# Antibody Fv variants against the exodeoxyribonuclease 7 small subunit

The target is the exodeoxyribonuclease 7 small subunit from Alphaproteobacteria.

Target sequence: MNEQPVEQMDFETALAELETIVRTLEQGDEPLDRSIALYQRAETLKKHCETRLKSARERIEKITLDADGNPAGAEPFDAG

Starting Fv, numbered sequentially along each chain: VH: EVQLVQSGAEVKKPGSSVKVSCKASGGFFLLFVISWVRQAPGQGLEWMGAISPIYELINYAQKFQGRVTITADESTSTAYMELSSLRSEDTAVYYCARRLVLVPDPNYWGQGTLVTVSS VL: NFMLTQPHSVSESPGKTVTISCTRSSGNIGSSPLQWYQQRPGSAPTTVIYEGSKRPSGVPDRFSGSIDSSSNSASLTISGLKTEDEADYYCQSYGSLSLVMIFGGGTKLTVL

Backbone model:
């Protein structure tokens, strides 16, 4: 289990952990109390990712995703 | 269980618009890439566009640019696809599919929405 | 961008093994994740292989996927064929941007 406080995580680390938790929960193999703990951490990570992305938008208008889903560049969101 | 539920079948006249909804289960909609794919009778799968809510990115297939609008509402975990200026050749089953954004994840598909365009 | 080419149809007897090919026209097939979808008549597609060879939960291990860089192709292999495997099968990869899906033309599998 990741012991780092969520408030200290950068966006990329938080998003990667959040995806791992979501994938784990989708498998449905975890005991109930661990699933609850994972869900609670996922909600905290989600909120953190939202906050970090809002801050980054002041400097980056749009992000282009590469084949792995990672940011590859920036362009205005409405460029279509 | 991963589940996508789409709105019901529609019958439309040429020149009108249709808006299809796709509600995703699981509660982490922000992380999803929602893709829209259609299939005309007897034909293969045709990609129309996709949206990534967390990055606020939208891509449309060139064929549909100017006629298709894809939106997402995180509060209801629902994506929408609106196709305007409908023609008879737009008669198809319209699917949504979802994956996670960072590492390609298996796409999970909605049940499909039949849109029939006839006079 | 590139095209993915599949045979129109393949057939094989129950209990046997079939392989469906998916050939990429330009660029390296291994440069983008490749998926396989099964679509039974009247139903939505379902993912049977993703990232070339991975199976989603619930997909039987008789479904396998592989990539052959030398022929720039992917293969879906179904062993121990069952009549329920009769379906259309589509390969799919991503364009230079991961939101862009590129589909093969589909292969009708008949189980005789």
């Amino acid at each position: 289990m990741n012991e780092q406080p969520v408030e200290q995580m950068d966006f990329e680390t938080a998003l990667a952990e959040l995806e791992t938790i979501v994938r784990t929960l989708e498998q449905g193999d975890e005991p109930l109390d661990r699933s609850i703990a994972l869900y609670q951490r996922a909600e905290t990570l989600k909120k953190h990712c939202e906050t970090r992305l809002k801050s980054a938008r002041e400097r980056i208008e749009k992000i282009t995703l590469d084949a792995d889903g990672n940011p590859a560049g920036a362009e205005p969101f409405d460029a279509g | 269980e991963v589940q996508l539920v789409q709105s019901g079948a529609e019958v439309k006249k040429p020149g009108s618009s249709v808006k299809v909804s796709c509600k995703a289960s699981g509660g982490f909609f922000l992380l999803f890439v929602i893709s829209w794919v259609r299939q005309a009778p007897g034909q293969g799968l045709e990609w129309m566009g996709a949206i990534s809510p967390i990055y606020e990115l939208i891509n449309y297939a060139q064929k549909f640019q100017g006629r298709v609008t894809i939106t997402a509402d995180e509060s209801t975990s629902t994506a929408y696809m609106e196709l305007s200026s409908l023609r008879s050749e737009d008669t198809a089953v319209y699917y949504c599919a979802r994956r996670l954004v960072l590492v390609p994840d298996p796409n999970y598909w909605g049940q499909g929405t039949l849109v029939t365009v006839s006079s | 961008n590139f095209m993915l080419t599949q045979p129109h149809s393949v057939s094989e007897s129950p209990g046997k093994t079939v392989t469906i090919s998916c050939t990429r026209s330009s660029g390296n097939i291994g440069s983008s994740p490749l998926q396989w979808y099964q679509q039974r008549p009247g139903s939505a597609p379902t993912t049977v292989i993703y990232e070339g060879s991975k199976r989603p939960s619930g997909v039987p291990d008789r479904f396998s996927g592989s990539i052959d860089s030398s022929s720039n192709s992917a293969s879906l292999t179904i062993s121990g064929l069952k009549t329920e495997d009769e379906a259309d099968y589509y390969c799919q990869s991503y364009g230079s941007l991961s939101l862009v899906m590129i589909f093969g033309g589909g292969t009708k599998l008949t189980v005789l």

All structures and binding effects here are computed by a model, not measured.

## Heavy-chain F28->I/Y55->W/L100->V/D105->I

Heavy-chain F28->I/Y55->W/L100->V/D105->I ranks lower than the start, which remains the incumbent. Originally, F28 in CDR-H1 lies against target L18, V22, Y39 and A42, Y55 meets target F11, L100 meets target V22, and D105 sits near target E26. Lost nonpolar packing may outweigh any relief of charge repulsion, but the variant cannot be placed reliably.

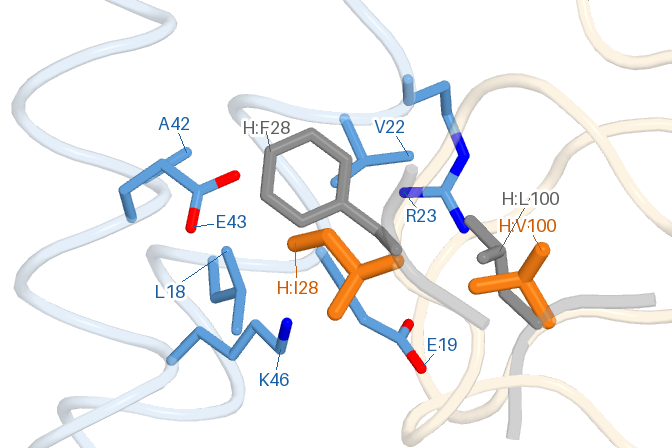
Heavy-chain F28->I/L100->V overlaid on the earlier pose, with old side chains gray, new ones orange, and target residues including L18, V22 and A42 blue. The close-ups each come from a single predicted structure, whose polar contacts are dashed; the text follows the consensus of the predictions, so the two can differ.

## Heavy-chain E56->F

Heavy-chain E56->F, in CDR-H2, leaves the ranking about unchanged and is not kept. Glutamate forms a salt bridge with target R57, which phenylalanine cannot do. The new geometry is uncertain, but the bridge appears dispensable.

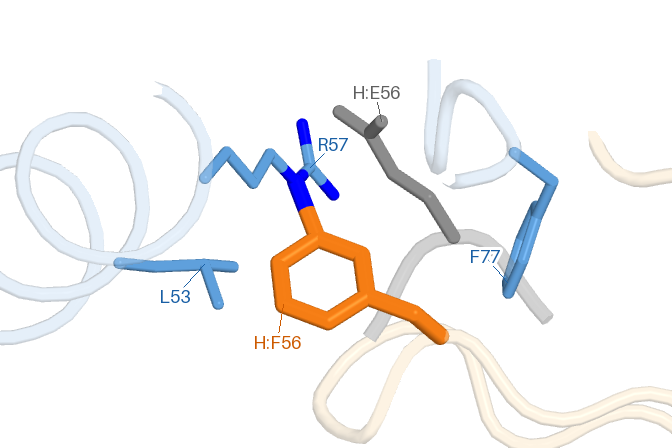
Heavy-chain E56->F beside target L53, R57 and F77.

## Heavy-chain L100->K

Heavy-chain L100->K is predicted to weaken binding and is dropped. This CDR-H3 leucine rests on target V22. The lysine has no dependable placement, though a charge plausibly suits that nonpolar contact poorly.

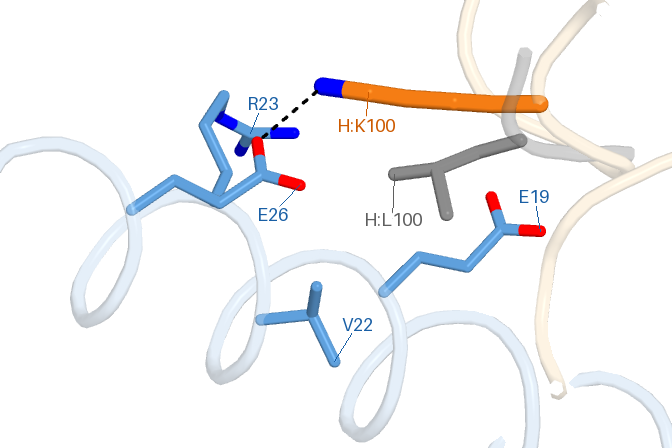
Heavy-chain L100->K with target E19, V22, R23 and E26.

## Heavy-chain L57->I

With heavy-chain L57->I, the design ranks about level, so the incumbent stays. This CDR-H2 leucine has no consistent target contact, which fits a neutral result, although the variant's pose is unresolved.

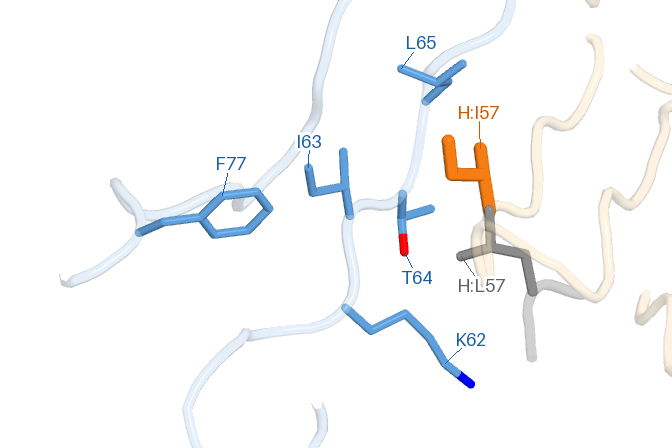
Heavy-chain L57->I with target I63, L65 and F77.

## Heavy-chain D105->E

Heavy-chain D105->E has little predicted effect on binding and is set aside. The CDR-H3 aspartate lies near the like charge of target E26. In a shifted pose, both the longer glutamate and heavy-chain L100 reach target R23, with no evident benefit.

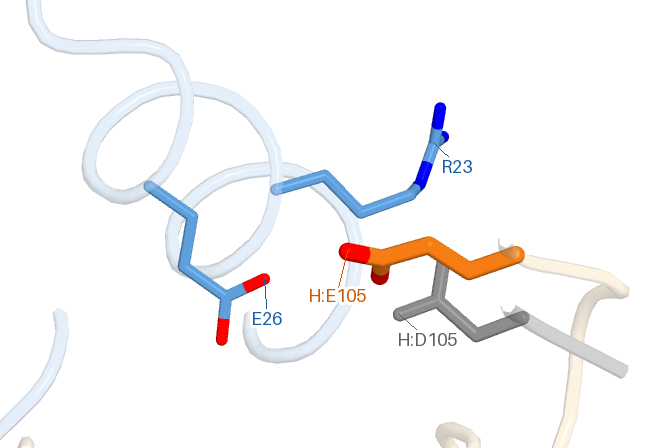
Heavy-chain D105->E near target R23 and E26.

## Heavy-chain L30->I/R98->K and light-chain S32->D/P33->N

Combining heavy-chain L30->I/R98->K with light-chain S32->D/P33->N is predicted to impair binding, and the incumbent stands. Heavy-chain L30 originally touches target E50 and R98 pairs with target E26, while the CDR-L1 residues lack steady contacts. Either heavy-chain interaction could suffer, but there is no trustworthy pose to check.

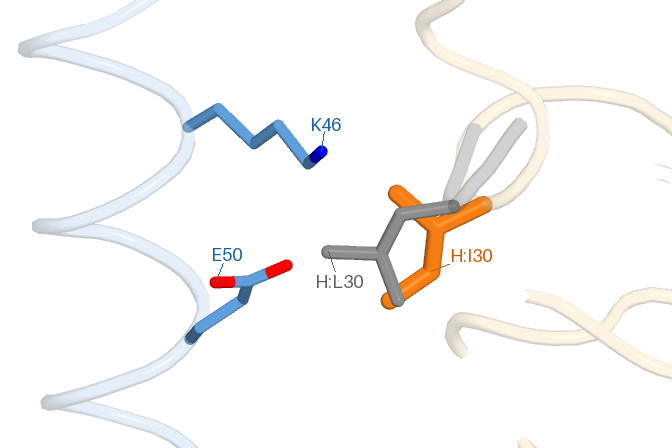
Heavy-chain L30->I beside target K46 and E50.

## Heavy-chain E56->Q

Heavy-chain E56->Q ranks about the same as the incumbent and is not adopted. Glutamine loses the salt bridge but stays against target R57 and adds target F77, while heavy-chain L100 gains target E19. Again, the negative charge seems optional.

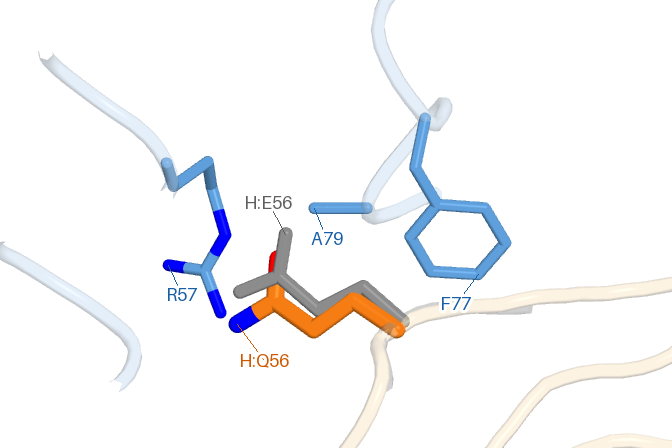
Heavy-chain E56->Q with target R57, F77 and A79.

## Heavy-chain E56->V/I58->Y/L102->Y and light-chain S98->Y

The design with heavy-chain E56->V/I58->Y/L102->Y and light-chain S98->Y is expected to be a weaker binder and is discarded. In the incumbent, heavy-chain L102 of CDR-H3 fits against target L15, A16 and E19. Heavy-chain position 56 has tolerated change and the other two lack steady contacts, so bulk at 102 is a suspect, though the new pose is uncertain.

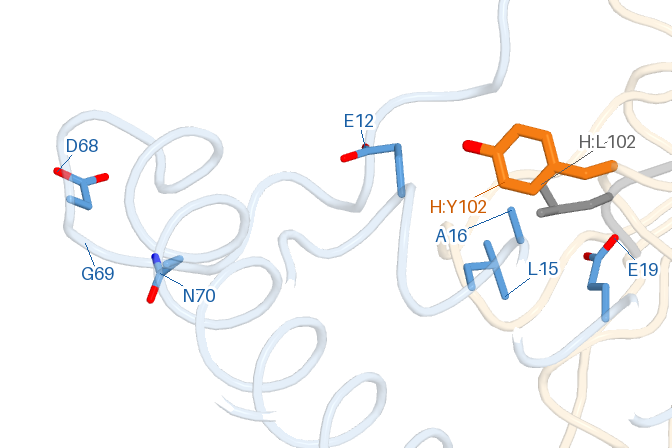
Heavy-chain L102->Y near target L15, A16 and E19.

## Heavy-chain I58->L/L102->F and light-chain S96->N/L99->I

Heavy-chain I58->L/L102->F with light-chain S96->N/L99->I ranks lower, leaving the incumbent in place. Of the original residues, only heavy-chain L102 consistently touches the target. An aromatic ring may fit poorly against that helix, but the accompanying mutations and an unreliable pose leave this unproven.

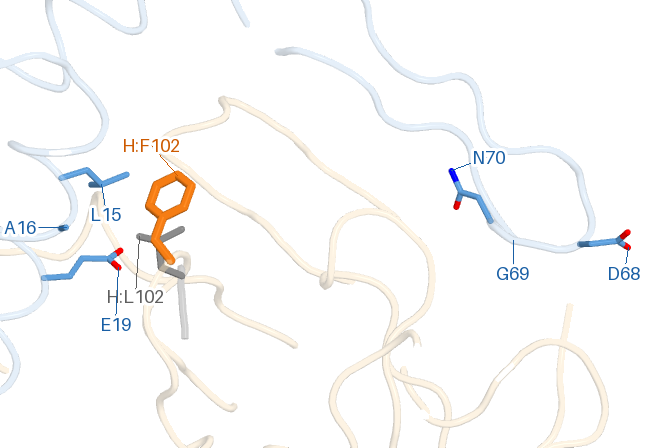
Heavy-chain L102->F with target L15, A16 and E19.

## Heavy-chain L102->N

Heavy-chain L102->N is predicted to improve binding, and this design becomes the incumbent. Asparagine gives up target L15 and A16, keeps the backbone hydrogen bond to target E19, and adds one from its side chain. As the pose shifts, heavy-chain L100 gains packing with target E19 and R23, and heavy-chain V103 with E19. Closer engagement of that glutamate may repay the lost nonpolar contact.

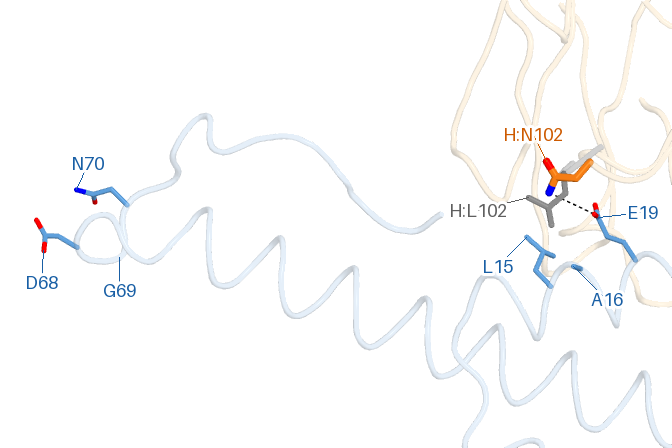
Heavy-chain L102->N beside target L15, A16 and E19.

## Heavy-chain R98->K/N102->D/Y108->H and light-chain S57->L

Heavy-chain R98->K/N102->D/Y108->H plus light-chain S57->L ranks far lower and is dropped. Aspartate replaces a hydrogen-bond donor to target E19 with a like charge, and lysine may alter the bridge to target E26. The other two original residues only graze the target. Repulsion is a plausible cause, though no clear pose supports it.

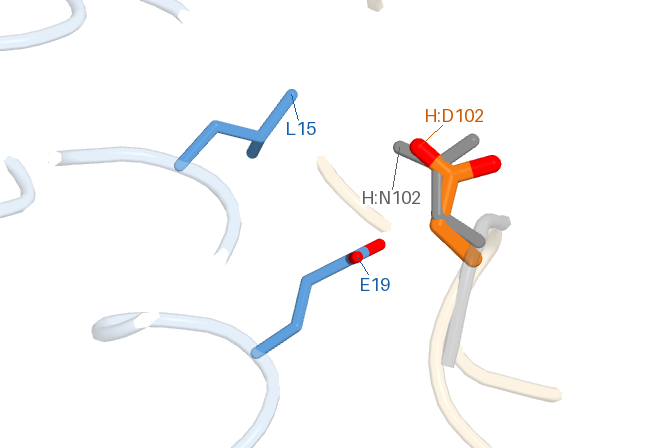
Heavy-chain N102->D overlaid on the earlier pose, with target L15 and E19.

## Heavy-chain L31->T/L100->D/D105->E/Y108->N

Heavy-chain L31->T/L100->D/D105->E/Y108->N is predicted to weaken binding greatly, so the incumbent holds. L31 covers target L18 and V22, and L100 covers target E19, V22 and R23. Y108 is peripheral, and D105->E alone was neutral earlier. The variant's placement is uncertain, but making both leucines polar, with an acid near target E19, is a likely cost.

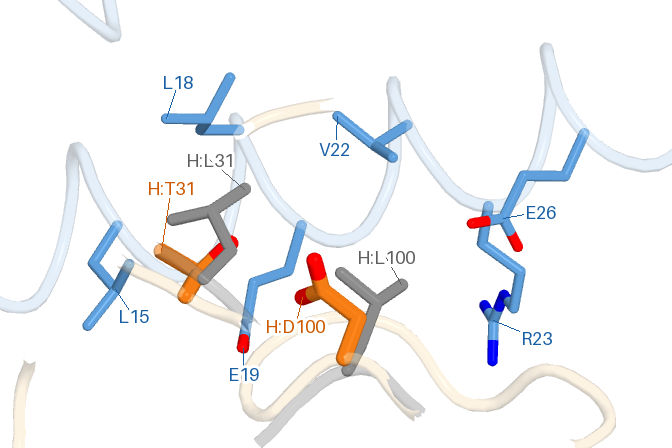
Heavy-chain L31->T/L100->D overlaid on the earlier pose, with target L18, E19, V22 and R23.

## Heavy-chain I54->L/N102->L/V103->S and light-chain L97->S

Heavy-chain I54->L/N102->L/V103->S with light-chain L97->S is expected to be a stronger binder, and all four mutations carry forward. In CDR-H2, L54 trades target F11 for L53, keeps target L15, and forms a backbone hydrogen bond to target R57. The restored L102 regains target L15 and A16 at the cost of asparagine's side-chain bond. S103 loses the backbone bond to target E19 and only brushes the helix. Light-chain position 97 has no steady contact in either form.

The pose also moves. Heavy-chain L30 gains target K46, and heavy-chain Y55 gains target F11 and L53. Heavy-chain P104 loses its backbone bond to target R23, and heavy-chain D105 escapes the like charge of target E26. Broader packing and less repulsion may explain the gain, but no single mutation can take credit.

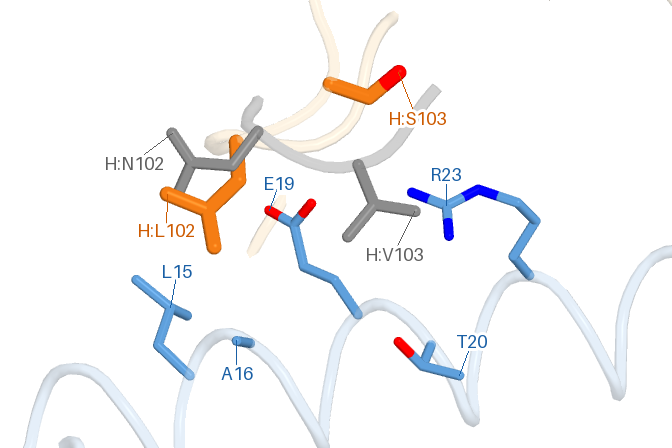
Heavy-chain N102->L/V103->S with target L15, A16, E19 and R23.

## Heavy-chain L31->A

Heavy-chain L31->A ranks far lower than the new incumbent and is not kept. The CDR-H1 leucine presses on target L18, whereas alanine scarcely reaches target L18 or E19, and the pose shifts. This site appears to need nonpolar bulk.

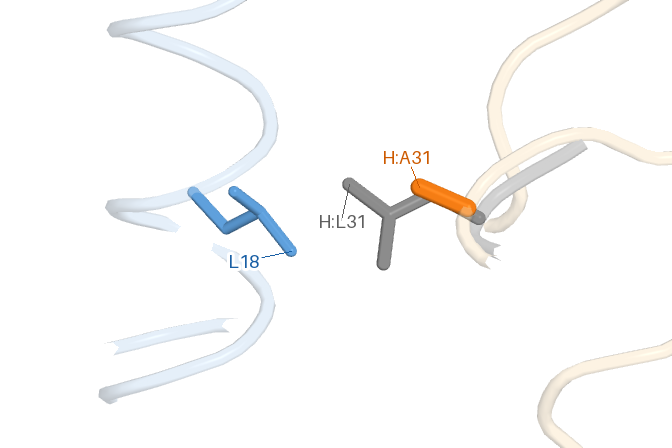
Heavy-chain L31->A beside target L18, with the old binder overlaid on the new pose.

## Heavy-chain L31->I

Heavy-chain L31->I is predicted to strengthen binding and joins the incumbent. Isoleucine retains target L18 and adds target L15 and E19. Because it matches leucine in size, branching nearer the backbone probably gives a better fit to this helix face.

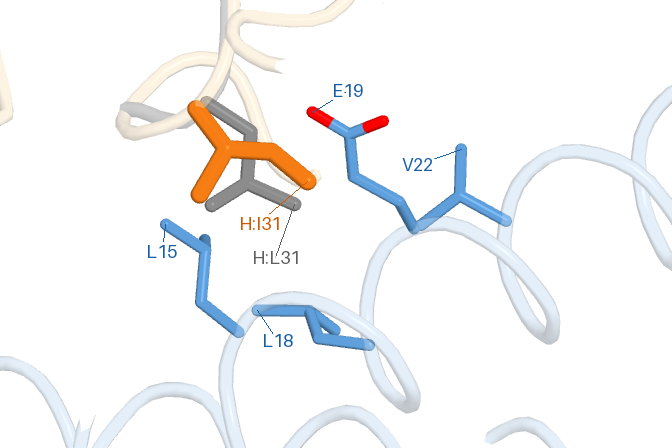
Heavy-chain L31->I with target L15, L18, E19 and V22.

## Heavy-chain L54->F/E56->D/R98->K/L102->K

A much weaker binder is expected from heavy-chain L54->F/E56->D/R98->K/L102->K, so the incumbent stays. F54 adds target F11 and C49, and K98 keeps the bridge to target E26. However, D56 loses the bridge to target R57, and K102 stops packing against target A16 and E19 while keeping its backbone bond.

In the shifted pose, heavy-chain I31 loses target L15, heavy-chain F32 gains target V22 and E26, and heavy-chain D105 pairs with target R23. The new contacts apparently fail to offset the disturbed packing.

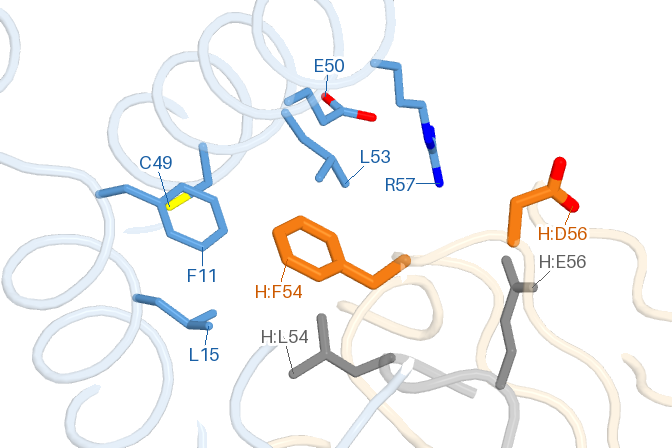
Heavy-chain L54->F/E56->D with target F11, L15, C49, L53 and R57.

## Heavy-chain L54->G

Heavy-chain L54->G is predicted to impair binding severely and is discarded. Leucine spans target L15 and L53, while glycine only skims L53. The pose shifts, with heavy-chain L30 losing target K46 and E50 and heavy-chain F28 trading target E43 for K46. The side chain at 54 may therefore help seat CDR-H1 too.

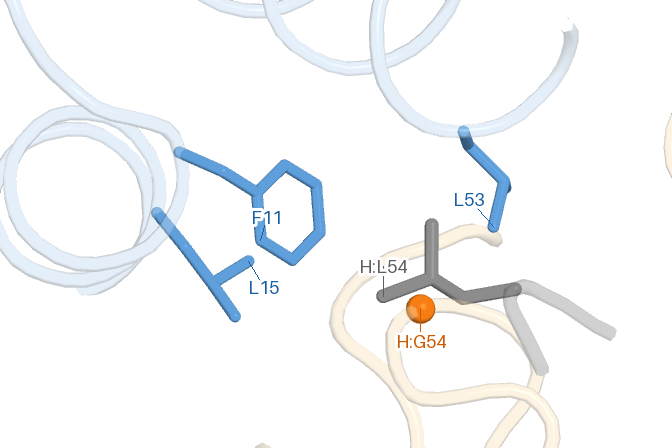
Heavy-chain L54->G near target F11, L15 and L53.

## Heavy-chain F28->Y

Heavy-chain F28->Y ranks lower and is not adopted. Tyrosine keeps target L18, V22 and A42 but loses target Y39 and E43. Its hydroxyl may be hard to accommodate in this largely nonpolar site.

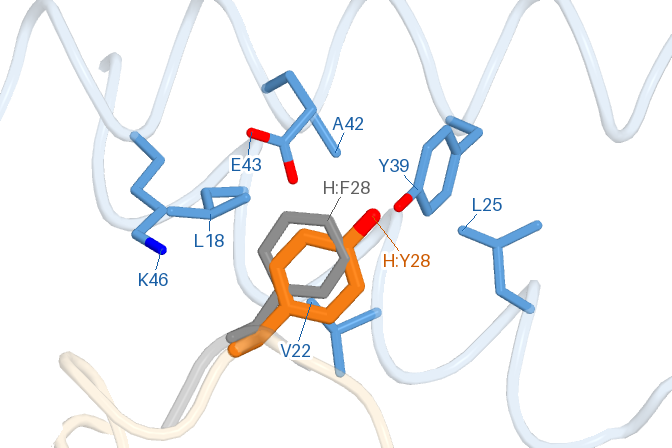
Heavy-chain F28->Y with target L18, V22, Y39, A42 and E43.

## The final design and what the target favors

The best design carries heavy-chain L31->I/I54->L/V103->S and light-chain L97->S. It ranks far higher than the start, and its interface is predicted with confidence.

Final Fv: VH: EVQLVQSGAEVKKPGSSVKVSCKASGGFFLIFVISWVRQAPGQGLEWMGAISPLYELINYAQKFQGRVTITADESTSTAYMELSSLRSEDTAVYYCARRLVLSPDPNYWGQGTLVTVSS VL: NFMLTQPHSVSESPGKTVTISCTRSSGNIGSSPLQWYQQRPGSAPTTVIYEGSKRPSGVPDRFSGSIDSSSNSASLTISGLKTEDEADYYCQSYGSSSLVMIFGGGTKLTVL

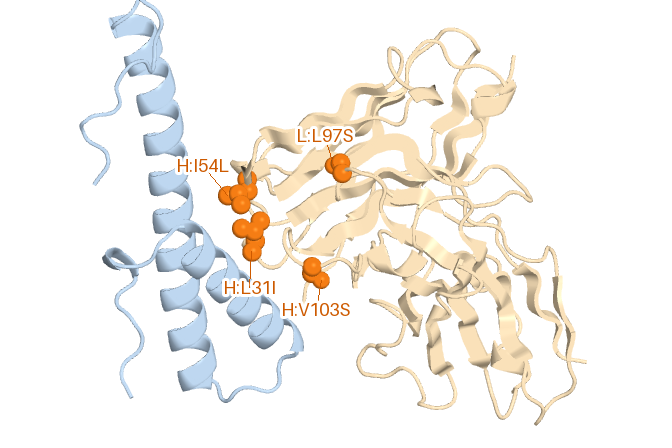
The final complex, with the target pale blue, the binder pale orange, and side chains that differ from the start as orange spheres.

The predictions favor well-fitted nonpolar heavy-chain side chains along the target's helices. These are phenylalanine at 28 against target L18, V22 and Y39, isoleucine at 31 against target L15 and L18, leucine at 54 across target L15 and L53, and leucine at 100 over target V22. Heavy-chain position 102 accepts either leucine for packing or asparagine for hydrogen bonding.

The favored model also has backbone hydrogen bonds from heavy-chain V101 and L102 to target E19, and salt bridges from heavy-chain R98 and E74 to target E26 and K46, respectively, although their separate contributions are untested. The charge at heavy-chain 56 appears optional.

On the heavy chain, the predictions argue against shrinking 31 or 54, adding a hydroxyl at 28, or placing a charge at 100. Aromatic or charged residues at 102 also look unfavorable, though that evidence comes only from combined mutations.